Student: What surface does this nanobody cover on its target, a phosphopantetheine-binding protein from a Caulobacter species?

Target: MSAQAMVKQDGGQDSVRRVLALVDAMLARKQRPAAAPDGDLREAGLSSLDTVNLMLAVEGEFDLFLPQDEMTPENFRSAEAIARLVERVA

Starting nanobody: QVQLQESGGGLVQAGGSLRLSCAASGYTSSIRLMGWYRQAPGKEREFVAAILSNGFINYADSVKGRFTISRDNAKNTVYLQMNSLKPEDTAVYYCAAISRGDYENPYWGQGTQVTVSS

Structure prediction before any mutation:
Amino acid sequence: MSAQAMVKQDGGQDSVRRVLALVDAMLARKQRPAAAPDGDLREAGLSSLDTVNLMLAVEGEFDLFLPQDEMTPENFRSAEAIARLVERVA
Amino acid sequence: QVQLQESGGGLVQAGGSLRLSCAASGYTSSIRLMGWYRQAPGKEREFVAAILSNGFINYADSVKGRFTISRDNAKNTVYLQMNSLKPEDTAVYYCAAISRGDYENPYWGQGTQVTVSS
Repeated sequence: MSAQAMVKQDGGQDSVRRVLALVDAMLARKQRPAAAPDGDLREAGLSSLDTVNLMLAVEGEFDLFLPQDEMTPENFRSAEAIARLVERVA
Repeated sequence: QVQLQESGGGLVQAGGSLRLSCAASGYTSSIRLMGWYRQAPGKEREFVAAILSNGFINYADSVKGRFTISRDNAKNTVYLQMNSLKPEDTAVYYCAAISRGDYENPYWGQGTQVTVSS
């Protein structure tokens, strides 16, 4: 299995896993439980400031630039929603 | 390798206005966020306002409707227009910048004092 094939195999599942890692690090600093992949992040305890920091963390993790019109509450509702956004923009 | 220089602080009466400026220099091309935090004596530093390079803006609830953040991209400068100032707004205001991919390591300015008298 080539390194390129391993990267390709990790596509959508890798994106959700990587987003959850970012989310859970933030939740841990707030002493909150890890989030479910489809769990509402505001209900999990992320503030509007946390959401801005998460947007930046996502851009850094995935080496991308999120368009302003994609920075919406719906796109940042859950780790899965963010992962779908990443795949769409990437 | 990013330097931030705040200006515009001072003493103002309640109900008054001030405009803060923060000029960024050095390696500015990777900056994704510029913003303002403040710290009152005996309190933790708290978020005030931020603007991202794509134009997205976020404010703390306590300042919404009174403060406006804006950016002059040609000058690598952000501004904080502070209206309807209250004694509670008294603090040292710090400019912050965050580079792409490193949100946990912000650059900070030296701070500028804002004092609002009643």

Tutor: It covers a largely hydrophobic helical face, including target L49, V52 and L56, and the adjoining loop from D63 to P67, with R29 and M71 nearby. Nanobody numbering is sequential along the chain. All structures and binding effects here come from computation, not measurement.

Student: The first candidate changes the nanobody with I57T in CDR2 and S99D in CDR3. How does it fare?

Tutor: The pair is predicted to improve binding and becomes the running best. Neither position touches the target steadily, before or after, so contacts don't explain the gain, and neither change can take individual credit.

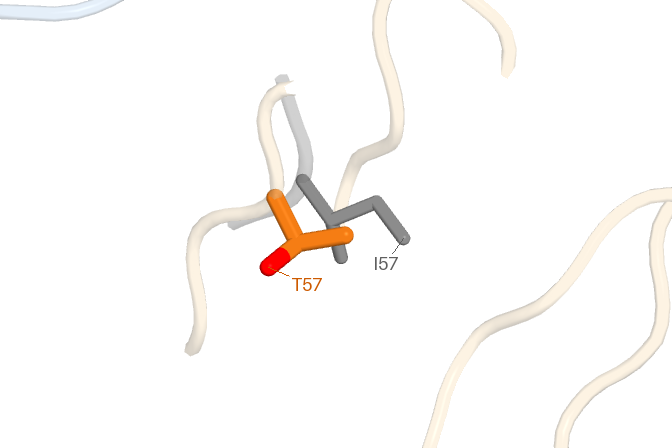
I57T has no target residue close enough to draw; close-ups show old side chains in gray, new ones in orange and target residues in blue. Each close-up shows one of several predicted models, with close polar atoms joined by dashes; the description keeps to bonds found in a majority of the models.

Student: What about R100N, in CDR3?

Tutor: It is predicted to impair binding severely. The arginine rests against target F65, whereas the asparagine candidate has no reliable placement. Plausibly, a short, neutral side chain cannot replace arginine's reach and charge beside a loop bearing the acidic D63.

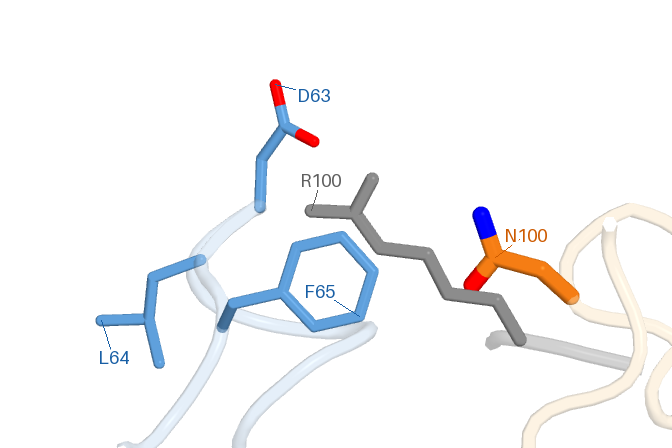
R100N is laid onto the earlier pose beside target D63, L64 and F65.

Student: And N58L, in CDR2?

Tutor: This is predicted to improve binding, and it joins the running best. Asparagine touches only target V52, while leucine reaches S48, L49 and V52, probably suiting that mostly nonpolar patch better. Elsewhere, nanobody G101 gains a backbone hydrogen bond with target L56, though F56 and Y103 each lose a contact.

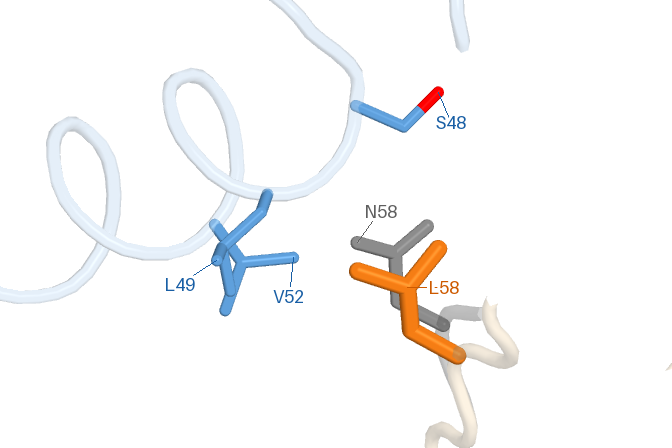
N58L is shown with target S48, L49 and V52.

Student: Next come R32F in CDR1 and Y103S in CDR3.

Tutor: Together they are predicted to impair binding greatly, leaving no trustworthy pose. R32 had a salt bridge to target E59, a hydrogen bond to the L66 backbone and contacts with L56 and F65. Y103 lay against target M26, N53 and A57 and hydrogen-bonded to R29. Losing either the charge or the large ring could be responsible.

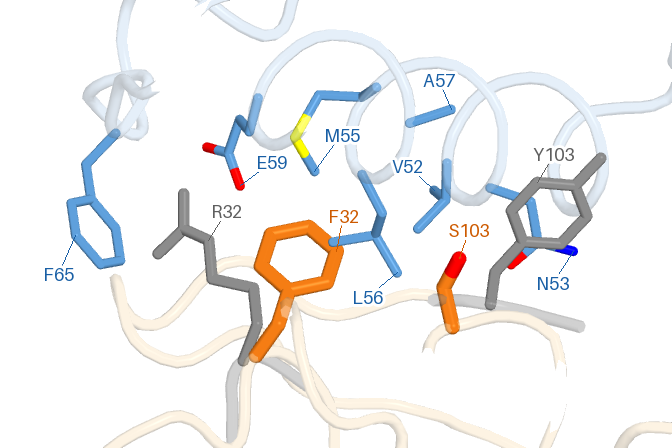
R32F and Y103S are laid onto the earlier pose near target N53, L56, A57, E59 and F65.

Student: What does N54Q do in CDR2?

Tutor: The longer amide is predicted to impair binding. Asparagine hydrogen-bonds to the target's L66 backbone and touches Q68. Glutamine touches F65 and Q68 but lacks that bond, and nanobody R100 loses contact with target D63 and F65. The extra carbon may misplace the amide.

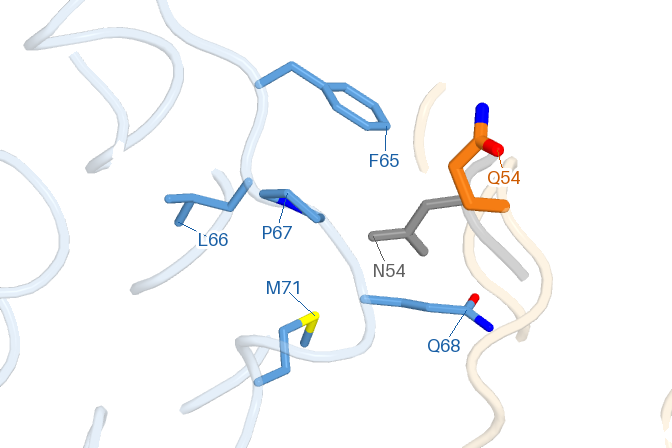
N54Q is shown with target F65, L66 and Q68.

Student: How about F56Y, also in CDR2?

Tutor: Predicted binding is essentially unchanged, so the running best keeps phenylalanine. Both rings meet target Q68 and M71, and tyrosine adds V52. The hydroxyl seems tolerated without offering an advantage.

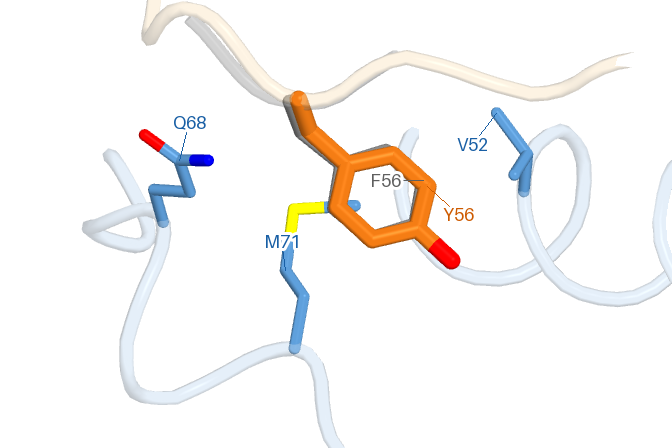
F56Y is shown with target V52, Q68 and M71.

Student: Suppose CDR3 takes G101Q and E104Y.

Tutor: That candidate is predicted to impair binding sharply. Glutamine loses the glycine's backbone hydrogen bond with target L56 and makes no steady contact. Tyrosine still touches target R29 but cannot form glutamate's salt bridge. Both losses may matter, and this pairing cannot separate them.

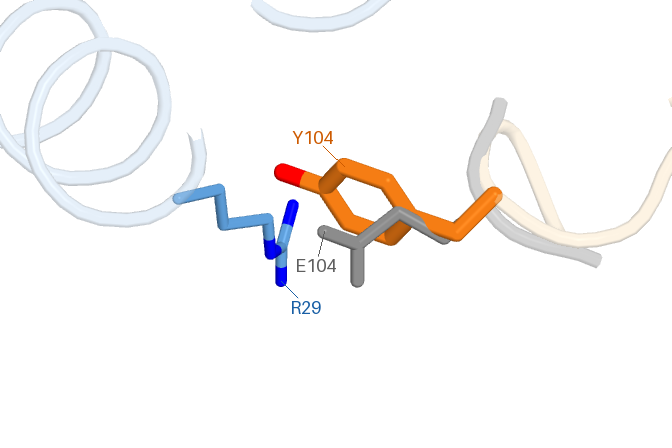
E104Y is shown with target R29.

Student: What happens with G55Y, in CDR2?

Tutor: It is predicted to impair binding badly. Tyrosine, like glycine, only grazes target Q68, but three hydrogen bonds disappear: those from nanobody R32 and N54 to the target's L66 backbone, and that from G101 to target L56. A side chain here may shift how the loops sit.

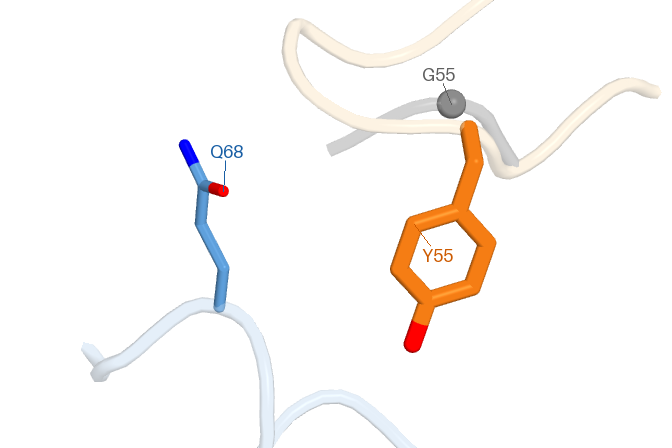
G55Y is shown near target Q68, with the old binder laid onto the new pose.

Student: And T57I with L58G?

Tutor: This combination is predicted to impair binding heavily, and no dependable pose emerges. T57 had no steady contact, whereas L58 covered target S48, L49 and V52. Stripping away that side chain is the likelier cause, though the changes come together.

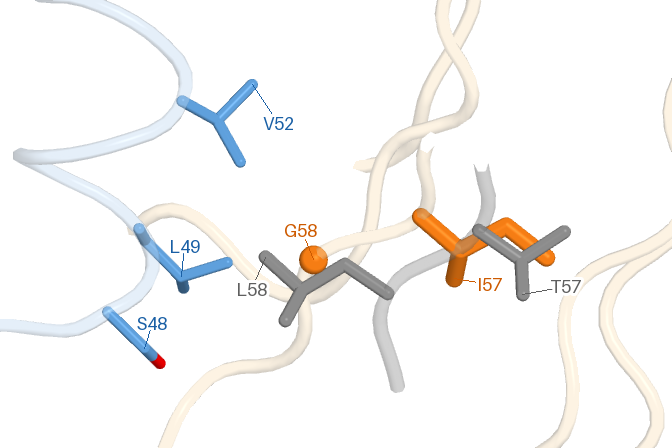
L58G and T57I are shown with target S48, L49 and V52.

Student: What of L52V and N54H, both in CDR2?

Tutor: They are predicted to impair binding. Valine contacts target M55 where leucine contacted M71. Histidine keeps asparagine's hydrogen bond to the target's L66 backbone and its contact with Q68. Preserving that bond is apparently not enough, but the cost could lie with either change.

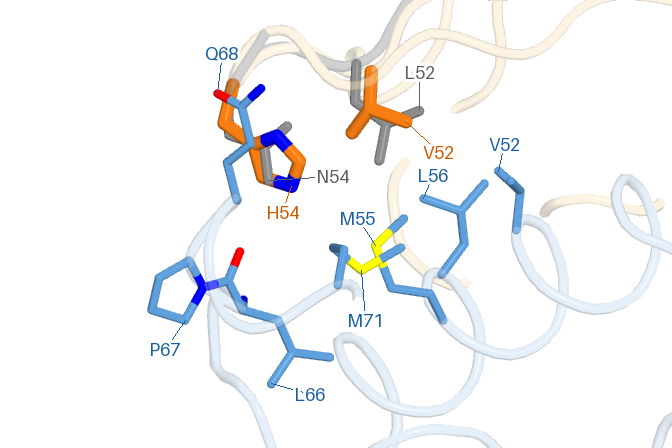
N54H and L52V are shown with target M55, L66, Q68 and M71.

Student: The next candidate combines F56L and E104D.

Tutor: It is predicted to impair binding substantially. Leucine makes no steady contact where the ring met target Q68 and M71. Aspartate retains the salt bridge to target R29 but loses glutamate's additional packing there. Both side chains may be too short, and their shares are unclear.

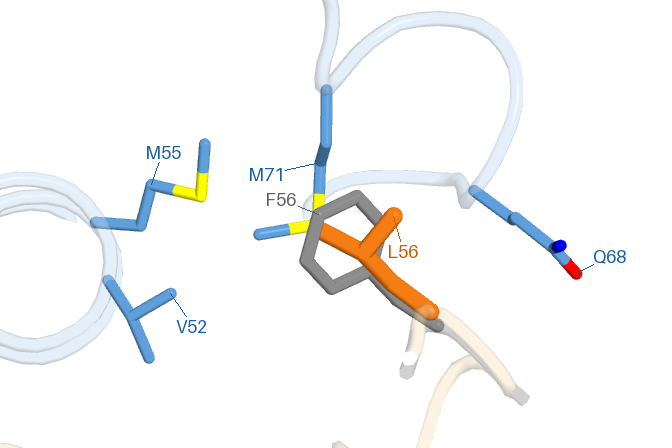
F56L is shown with target V52, M55, Q68 and M71.

Student: How does G55V do?

Tutor: Valine is predicted to impair binding, though less than tyrosine. It makes fuller contact with target Q68 than glycine does, yet nanobody R32 and N54 again lose their hydrogen bonds to the target's L66 backbone. That shared loss suggests glycine's small size or flexibility helps seat its neighbors.

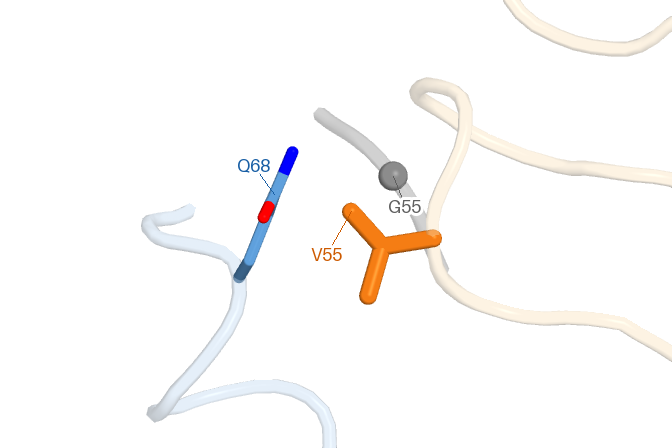
G55V is shown with target Q68.

Student: And I98N, in CDR3?

Tutor: Asparagine is predicted to improve binding, giving a new running best. Both residues touch target L56. Nanobody L33 gains contact with target V52, while R100 loses some packing against D63. These shifts don't clearly explain why a polar residue does better.

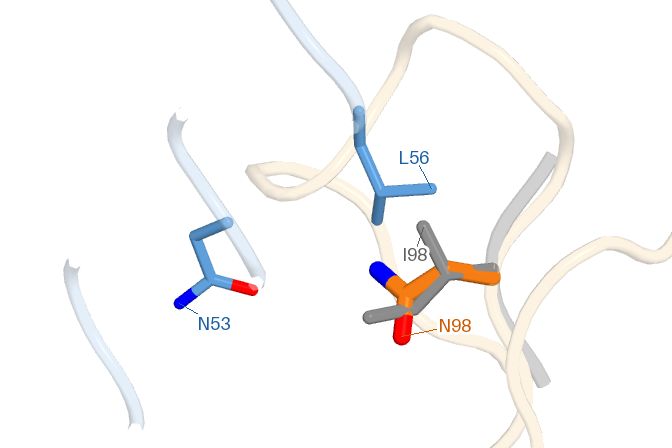
I98N is shown with target N53 and L56.

Student: What follows from R100L?

Tutor: The change is predicted to impair binding. Arginine here touches target E59, forms a salt bridge with D63 and hydrogen-bonds to the L64 backbone. Leucine keeps only the E59 contact. As with asparagine, the missing long, positive side chain is a likely reason.

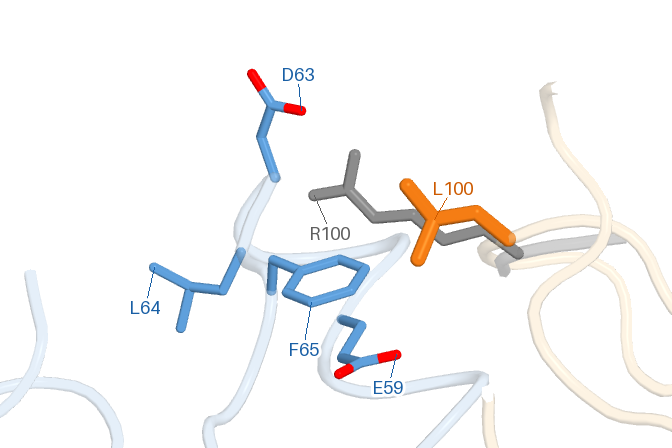
R100L is shown with target E59, D63, L64 and F65.

Student: What about F56W?

Tutor: Tryptophan is predicted to impair binding markedly. It trades phenylalanine's contacts with target V52 and M71 for M55, T72 and P73. Nanobody L52 also loses target M71, and N54 loses its hydrogen bond to the target's L66 backbone. The double ring may be too bulky to sit in the same place.

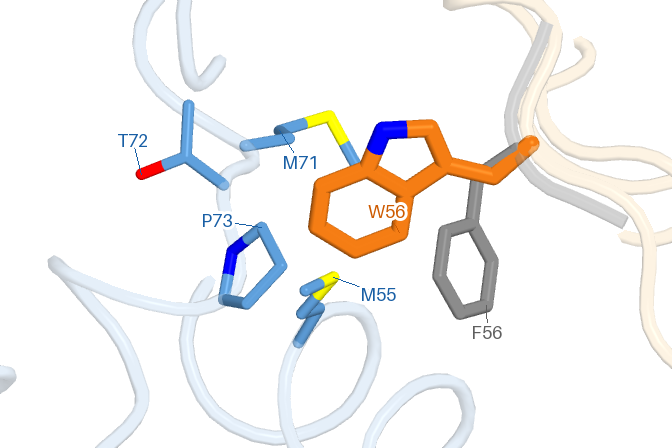
F56W is shown near target M55, M71, T72 and P73, with the old binder laid onto the new pose.

Student: And F56L on its own?

Tutor: Alone, it is predicted to impair binding greatly. Leucine merely brushes target M71 and misses V52, both of which the ring contacts. So this change could account for the earlier result with E104D. With tyrosine tolerated, the site seems to prefer a single aromatic ring.

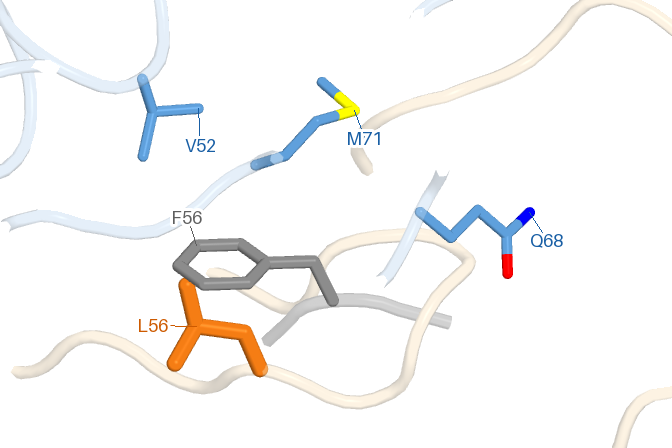
F56L is shown with target V52, Q68 and M71.

Student: Now S53T, in CDR2, accompanies R100L.

Tutor: The two are predicted to impair binding. Neither serine nor threonine contacts the target steadily. Leucine leans on target E59 and F65 but again lacks the D63 salt bridge and L64 hydrogen bond. The outcome resembles R100L alone, with no evident rescue by threonine.

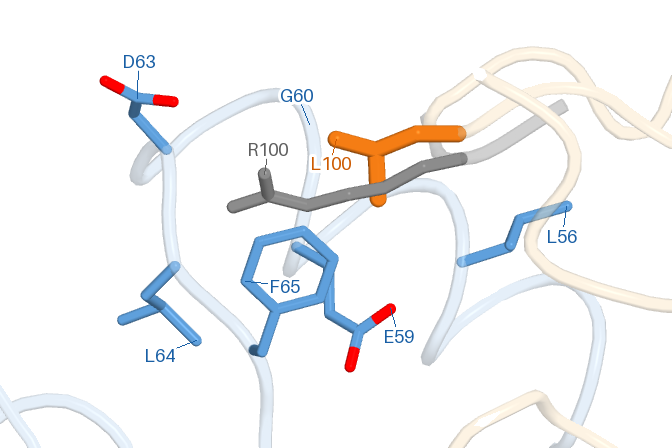
R100L is shown with target E59, D63, L64 and F65.

Student: How do T57I and L58I fare?

Tutor: They are predicted to improve binding, and both enter the running best. Position 57 still has no steady contact. L58 touches target S48 and L49 in the preceding design, and isoleucine adds V52, while nanobody G55 gains a backbone hydrogen bond to target Q68. Isoleucine's branching may fit better, but neither change is isolated.

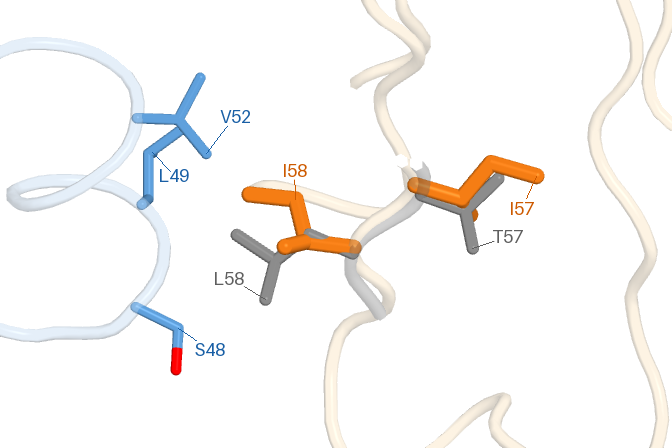
L58I and T57I are shown with target S48, L49 and V52.

Student: What does E104F do?

Tutor: It is predicted to impair binding strongly. The ring touches target R29 but forfeits the salt bridge. Nanobody I58 also loses target L49, and R100 loses a hydrogen bond to the target's E59 backbone. Consistent with the E104Y candidate, a ring seems a poor substitute for negative charge.

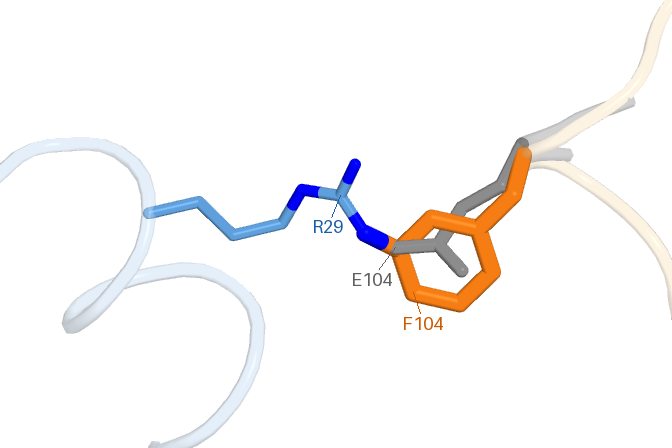
E104F is shown with target R29.

Student: Which design is best overall?

Tutor: The one carrying N58I, I98N and S99D, with position 57 back at its original isoleucine. It has a confidently modelled interface and is predicted to bind far better than the start.

Final nanobody: QVQLQESGGGLVQAGGSLRLSCAASGYTSSIRLMGWYRQAPGKEREFVAAILSNGFIIYADSVKGRFTISRDNAKNTVYLQMNSLKPEDTAVYYCAANDRGDYENPYWGQGTQVTVSS

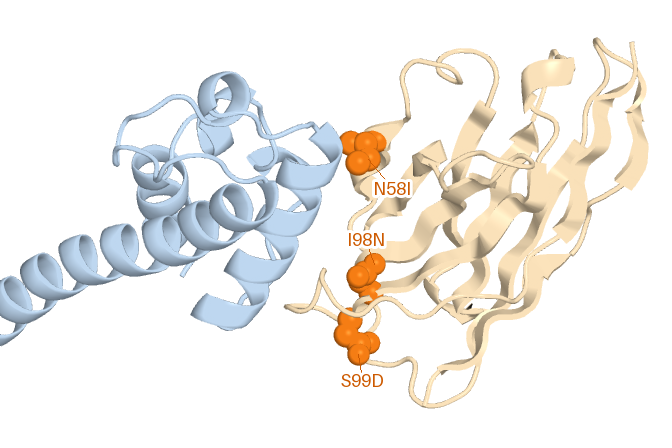
The final complex shows the target in pale blue, the binder in pale orange and side chains that differ from the start as orange spheres.

Student: So what does this target want from a binder?

Tutor: The predictions favor hydrophobic cover bordered by specific polar contacts. On the nanobody, that means a branched nonpolar residue at 58 against target S48, L49 and V52, and phenylalanine or tyrosine at 56 against V52 and M71. They favor arginine at 100 for target D63 and an acidic residue at 104 for target R29.

Asparagine at 54 and glycine at 55 appear to preserve bonding to the target's L66 backbone. Asparagine is preferred over isoleucine at 98, for unclear reasons. Nanobody R32, L52, G101 and Y103 also line the interface and look worth keeping, although they are changed only in pairs. The predictions argue against adding a side chain at 55, using leucine or tryptophan at 56, or removing the charges at 100 and 104.